# Shaping a nanobody against an SKP1 POZ domain

An arginine on one of the target's strands, with a second arginine nearby, is the most distinctive residue of this site, which also takes in an acidic stretch and some small hydrophobic side chains. The target is an SKP1 component POZ domain-containing protein from lamiids, possibly just one domain of it, and the binder is a 121-residue nanobody.

Target: MIILRSFDRETFEVDEAVALESQTIKHMIEDDYDNTVIPLPNITSKILVKVIEYCKNHLEVPKAEDKTAKKD

Starting nanobody: QVQLVESGGGLVQAGGSLRLSCAASGFTISDLAAWWYRQAPGKEREWVAAINKKGSRTWYADSVKGRFTISRDNAKNTVYLQMNSLKPEDTAVYYCNVDRLIPGRPPEDYWGQGTQVTVSA

Predicted complex (target, then binder):
């Protein structure tokens, strides 16, 4: 588990594999490789939610099946 | 008992400098990111600067870039904010913050009681 912290004081717990799908977050993890809390002071929580959703979708890999493309 | 104590605030003329310190006791901050915030009377608390646990990355709000420098001395369990070229709009109570965030556990935020910075024209 990696914890992401936005400057507007929101936290998000994500699997490390999910966090590593973002090149930006990956570089920060590599800079602080034994740290499970990553500050993201340049990102609001609203933007960070969208980044996390993007990473989760790419981690689950676009398979030939539509099982990850569920309706809302 | 865990505690953060800010110090180094005061009254200074515009263009002057101050160095704030944030000393932790009862716990070690060398594995925690640290943040500075400020709050002027009647305004919302505003983020100022952040530093990662190693001190290898720093971040600044646009309003203070080039004037303020965050740093840390993990051997002294202390975080600093060097404030140069101070302006009256920098007048605020300055708070340091560290977060103990463990996956699957409630967040533990630690704040100091604040130190007043007043910049006179």
């Amino acid at each position: 588990m990696i914890i992401l912290r936005s400057f507007d004081r929101e936290t998000f717990e994500v699997d490390e594999a999910v966090a590593l799908e973002s090149q930006t977050i990956k570089h920060m993890i590599e800079d602080d490789y034994d740290n499970t809390v990553i500050p993201l002071p340049n990102i609001t929580s609203k933007i960070l939610v969208k980044v996390i959703e993007y990473c989760k979708n790419h981690l689950e890999v676009p398979k030939a099946e539509d099982k990850t493309a569920k309706k809302d | 008992q865990v505690q953060l104590v800010e110090s180094g605030g005061g009254l200074v003329q515009a263009g002057g400098s101050l160095r704030l310190s944030c000393a932790a006791s009862g716990f070690t901050i060398s594995d925690l990111a640290a943040w500075w915030y400020r709050q002027a009377p009647g305004k919302e608390r505003e983020w100022v600067a952040a530093i990662n646990k190693k001190g290898s990355r720093t971040w600044y709000a646009d309003s203070v870039k080039g004037r303020f420098t965050i740093s840390r001395d993990n051997a002294k369990n202390t975080v600093y904010l060097q404030m140069n070229s101070l302006k009256p709009e920098d007048t605020a109570v300055y708070y340091c913050n560290v977060d103990r965030l463990i996956p699957g556990r409630p967040p533990e935020d630690y704040w100091g009681q604040g130190t007043q910075v007043t910049v006179s024209a």

Every structure and outcome here is computed, and none is measured. Numbering runs sequentially along each chain, without an antibody scheme. Each design is built on and compared with the best so far, the incumbent. At first that is the starting nanobody, which the model cannot place with confidence.

## K54G

Binder Lys54, in CDR2, has no contacts we can trust yet. Replacing it with glycine makes no real difference to the prediction. The placement remains uncertain, and lysine stays.

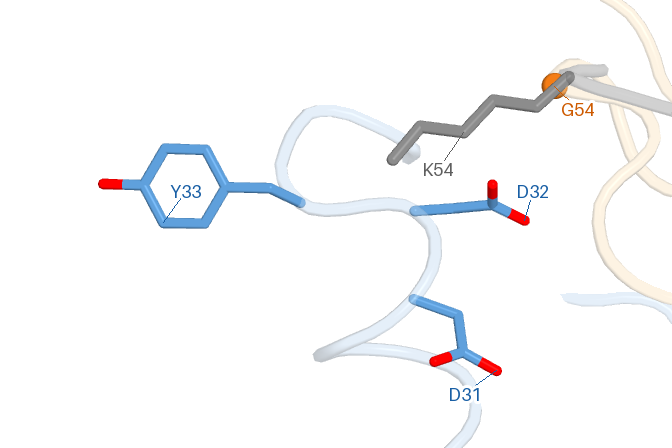
K54G near target Asp31, Asp32 and Tyr33, with the old side chain gray, the new one orange and target residues blue. These views use one predicted model apiece and draw its polar contacts as dashes; some don't hold up in repeat predictions, and the text doesn't count them.

## P103Y

This replacement swaps CDR3 Pro103, likewise without reliable contacts, for a large aromatic. The score is essentially level. There is still no settled interface to interpret, and proline is kept.

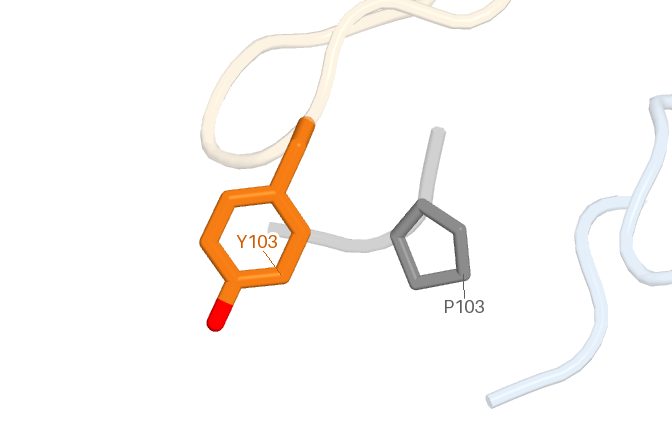
P103Y, with the old binder laid onto the new pose and no target residue close enough to draw.

## D109E

Asp109 in CDR3, also with no assignable partner, is lengthened by one methylene. Predicted affinity increases, and this design becomes the incumbent. The nanobody now has a credible pose, with Glu109 packing against target Arg5 and forming salt bridges to Arg5 and Arg9. Since the charge is unchanged, the extra reach probably matters.

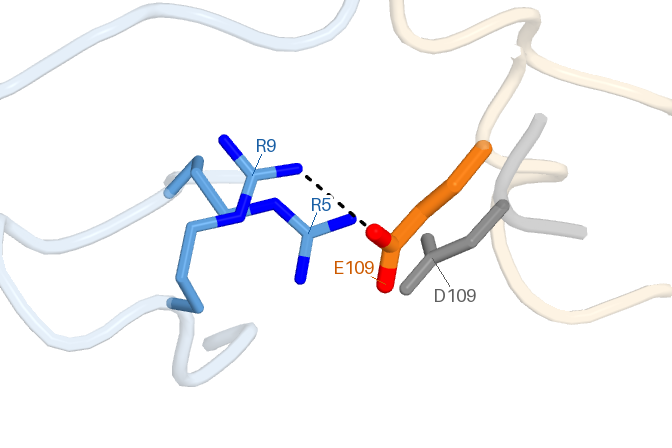
D109E beside target Arg5 and Arg9.

## K54G

In this pose, binder Lys54 rests against target Asp31 and makes a backbone hydrogen bond to target Asp32. Glycine leaves predicted binding about where it was and is not adopted. The hydrogen bond survives, while the packing goes, as does binder Arg57's contact with target His27. The lysine side chain seems to add little.

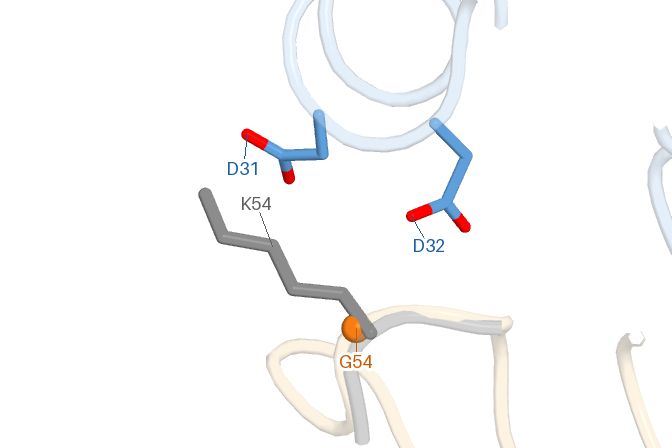
K54G beside target Asp31 and Asp32.

## S56T

Ser56 in CDR2, which only grazes target Asp31, acquires a methyl group. The result is a tie by the score, so serine remains. Threonine reaches that aspartate no better. New contacts from binder Lys53 to the target's Asp34 backbone and from Lys54 to its Asp32 bring no apparent benefit.

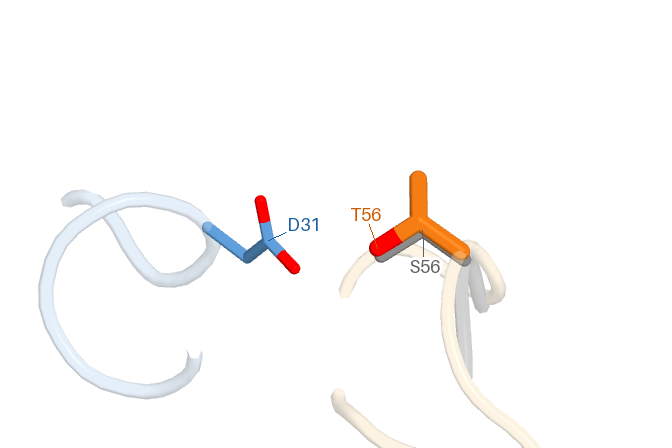
S56T near target Asp31.

## N97Y

Binder Asn97, at the base of CDR3, hydrogen-bonds to target Arg9. Tyrosine here brings a large predicted loss. The model can no longer place the nanobody reliably, perhaps because the ring needs more room than exists beside the arginines.

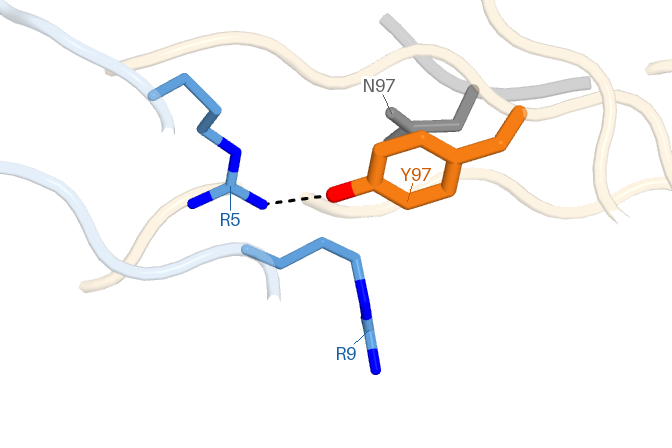
N97Y with target Arg5 and Arg9.

## D99W

Asp99 in CDR3 forms salt bridges with both target arginines and lies against target Val37. With tryptophan, predicted affinity decreases sharply and the pose becomes uncertain. The replacement removes a countercharge and adds considerable bulk, and either could be responsible.

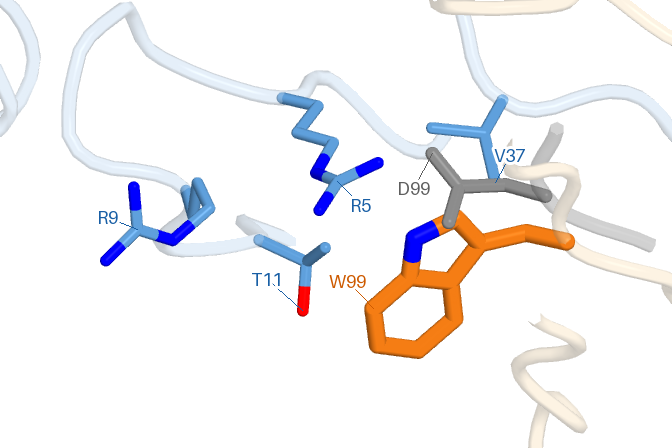
D99W among target Arg5, Arg9, Thr11 and Val37.

## A50H

The methyl of CDR2 Ala50 sits against target Pro41. Histidine is predicted to impair binding severely. No dependable pose remains, which suggests a close fit against the proline with little space for a polar ring.

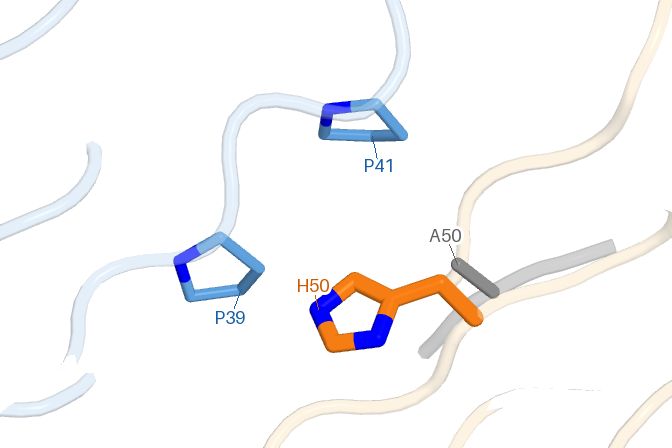
A50H beside target Pro39 and Pro41.

## L101N

Leu101 in CDR3 nestles against target Ile3, Asn35 and Thr36. The asparagine design is far inferior by the score and lacks a trustworthy placement. The two side chains are broadly similar in shape, so the likely cost is putting an amide where nonpolar packing is needed.

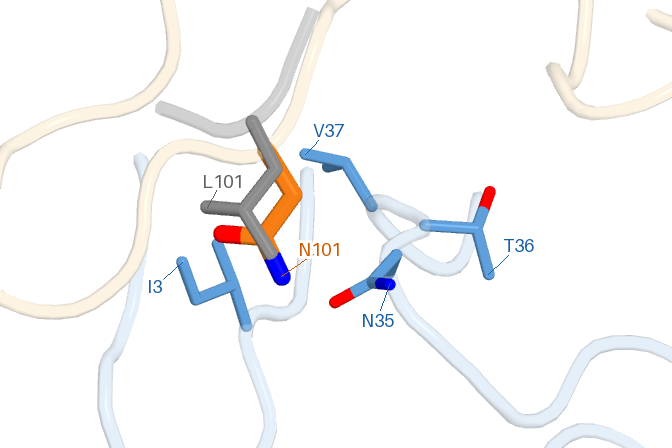
L101N among target Ile3, Asn35, Thr36 and Val37.

## L32Y

Binder Leu32, in CDR1, only brushes target Thr36. Changing it to tyrosine gives a steep predicted loss, and the pose is again unresolved. So faint a contact does not explain this, though leucine may help shape the nanobody's own loops.

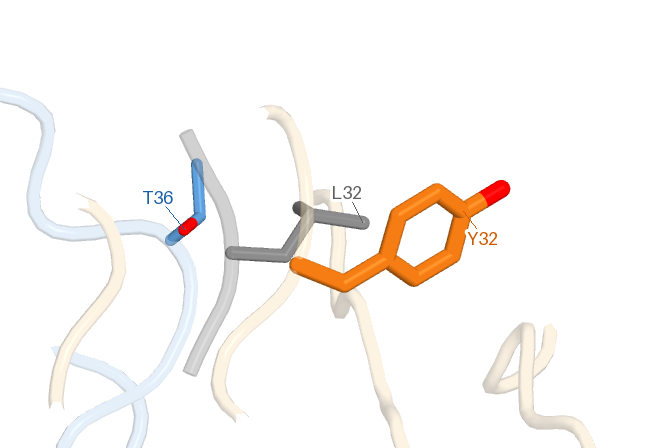
L32Y near target Thr36.

## N52Y

Asn52 in CDR2 lies against target Asp32 and hydrogen-bonds to it. With tyrosine, predicted affinity decreases, so the D109E design is still the incumbent. The ring packs on target Met28 and Pro39 instead, and binder Pro103 and Gly104 pick up contacts with target Met1, Ile3 and Glu13. However, binder Asp31, Arg57 and Asp99 let go of target Thr36, His27 and Val37, respectively. The new packing apparently fails to repay these losses and the missing bond to Asp32.

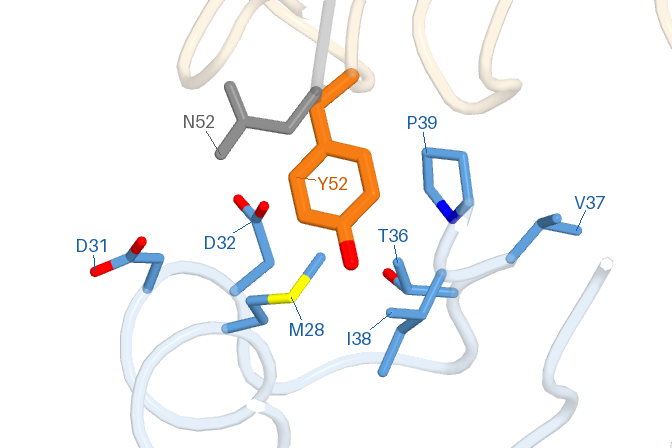
N52Y with nearby target residues, including Met28, Asp32 and Pro39.

## R57Y

Arg57 in CDR2 leans on the target's helical His27 and Met28 and forms a salt bridge with its Asp31. Tyrosine yields a predicted gain, making D109E/R57Y the incumbent. It packs against target Met28 and Asp31 and hydrogen-bonds to the latter, so a ring with a hydroxyl may suit this partly nonpolar surface better than a flexible cation.

Other contacts move too. Binder Lys53, Lys54 and Leu101 gain interactions with target Asp34, Asp32 and Arg5, while binder Asp31, Ala33 and Trp35 lose theirs with target Thr36, Pro39 and Pro41.

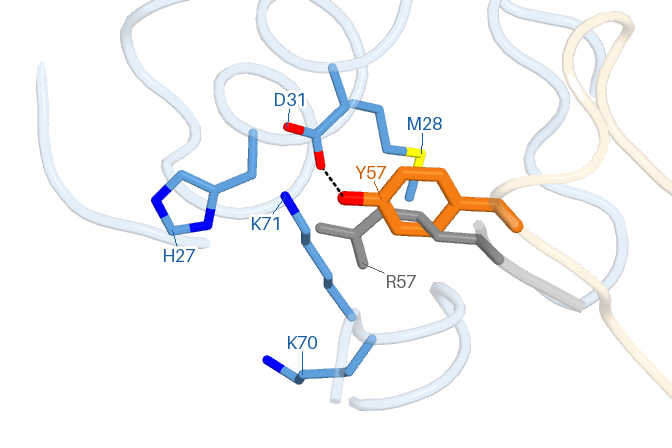
R57Y with nearby target residues, including His27, Met28 and Asp31.

## K54G

Binder Lys54 now packs against target Asp32. Cutting it back to glycine is neutral by the score, and the incumbent stands. Glycine scarcely reaches the aspartate, while binder Arg45 no longer sits near the like-charged target Arg9. These effects may cancel, or both may be minor.

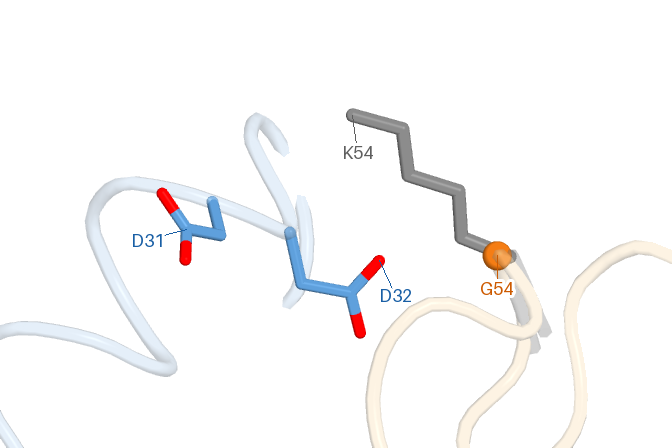
K54G beside target Asp31 and Asp32.

## K53G

Lys53 in CDR2 packs against target Asp34 and Asn35, engaging Asp34 through a salt bridge and a bond to its backbone. With glycine, predicted affinity hardly moves, and lysine is retained. Gly53 makes a backbone hydrogen bond to target Asp32, and binder Ala33 regains target Pro39. These may compensate, or the salt bridge may be worth little in competition with water.

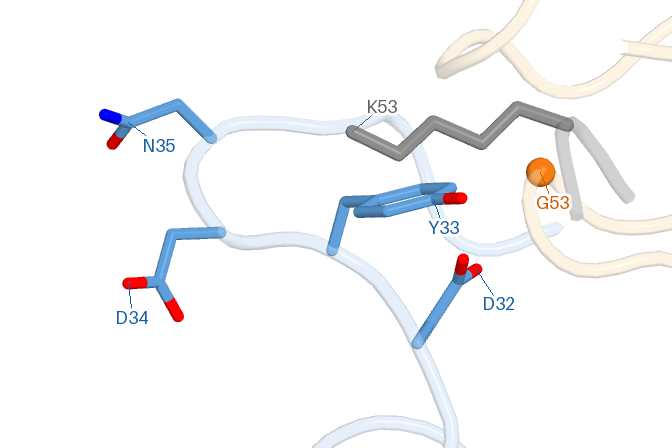
K53G beside the target stretch from Asp32 to Asn35.

## S56H

Binder Ser56 has no persistent target contact in the incumbent. Histidine is predicted to improve binding and is carried forward with D109E/R57Y. It packs against target Asp31 and hydrogen-bonds to it, while binder Tyr57 gives up its own bond to that residue. Binder Lys53 loses its bond to the target's Asp34 backbone and gains a salt bridge with Asp32. The imidazole probably spans a gap that serine, and earlier threonine, could not.

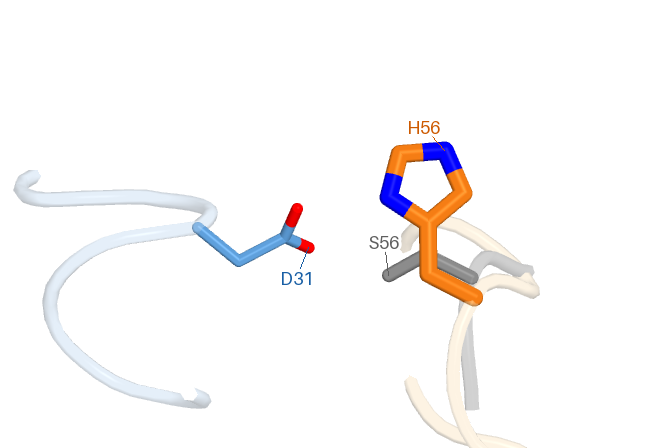
S56H beside target Asp31.

## N97E

Binder Asn97, still hydrogen-bonded to target Arg9, is replaced by glutamate. The outcome is a large predicted loss. Glu97 does form salt bridges with both arginines, but the pose shifts. Binder Ala33, Trp35 and Tyr37 gain packing, whereas Ala50 leaves target Pro41 and Lys53 leaves target Asp32 and Asn35. Taken with the tyrosine result, this suggests that position 97 has no room for a longer side chain. A third acid near Asp99 and Glu109 may also be excessive.

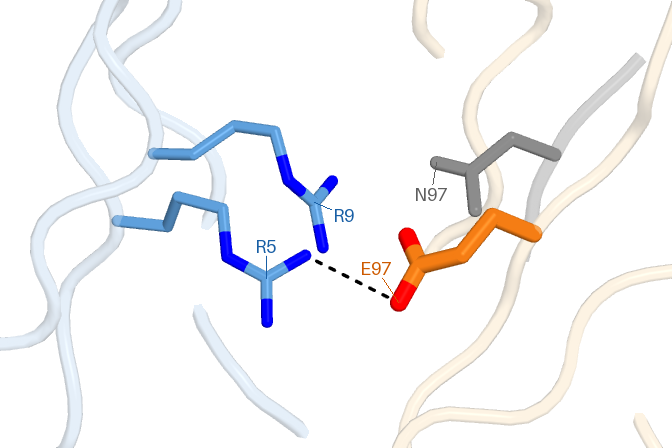
N97E beside target Arg5 and Arg9.

## What this target wants

The best design is S56H/R57Y/D109E. It is far superior to the start by the score, although its modelled interface is only moderately confident.

Final nanobody: QVQLVESGGGLVQAGGSLRLSCAASGFTISDLAAWWYRQAPGKEREWVAAINKKGHYTWYADSVKGRFTISRDNAKNTVYLQMNSLKPEDTAVYYCNVDRLIPGRPPEEYWGQGTQVTVSA

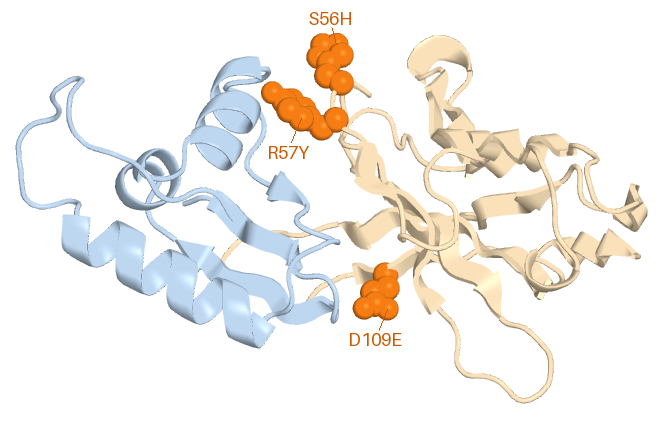
The final complex, with the target pale blue, the binder pale orange and the side chains that differ from the start as orange spheres.

The predictions favor meeting target Arg5 and Arg9 with two binder acids, Asp99 and the longer Glu109, alongside a compact, neutral Asn97. Binder Trp35, Tyr37 and Trp111 also contact this pair, though they were not varied.

On the nonpolar surfaces, they favor hydrophobic Leu101 against target Ile3 and Val37, and small Ala50 against target Pro41, which binder Trp47 and Trp59 also cover. At the helix, they favor rings that can hydrogen-bond: binder His56 to target Asp31, and binder Tyr57 to the target's His27 backbone while packing on Met28.

Either of the binder's Lys53 and Lys54 can become glycine with little predicted effect. The replacements to avoid are bulky rings at binder positions 32, 50, 52, 97 and 99, a polar amide at 101, and another acid at 97, where new salt bridges come with a shifted pose and much weaker predicted binding.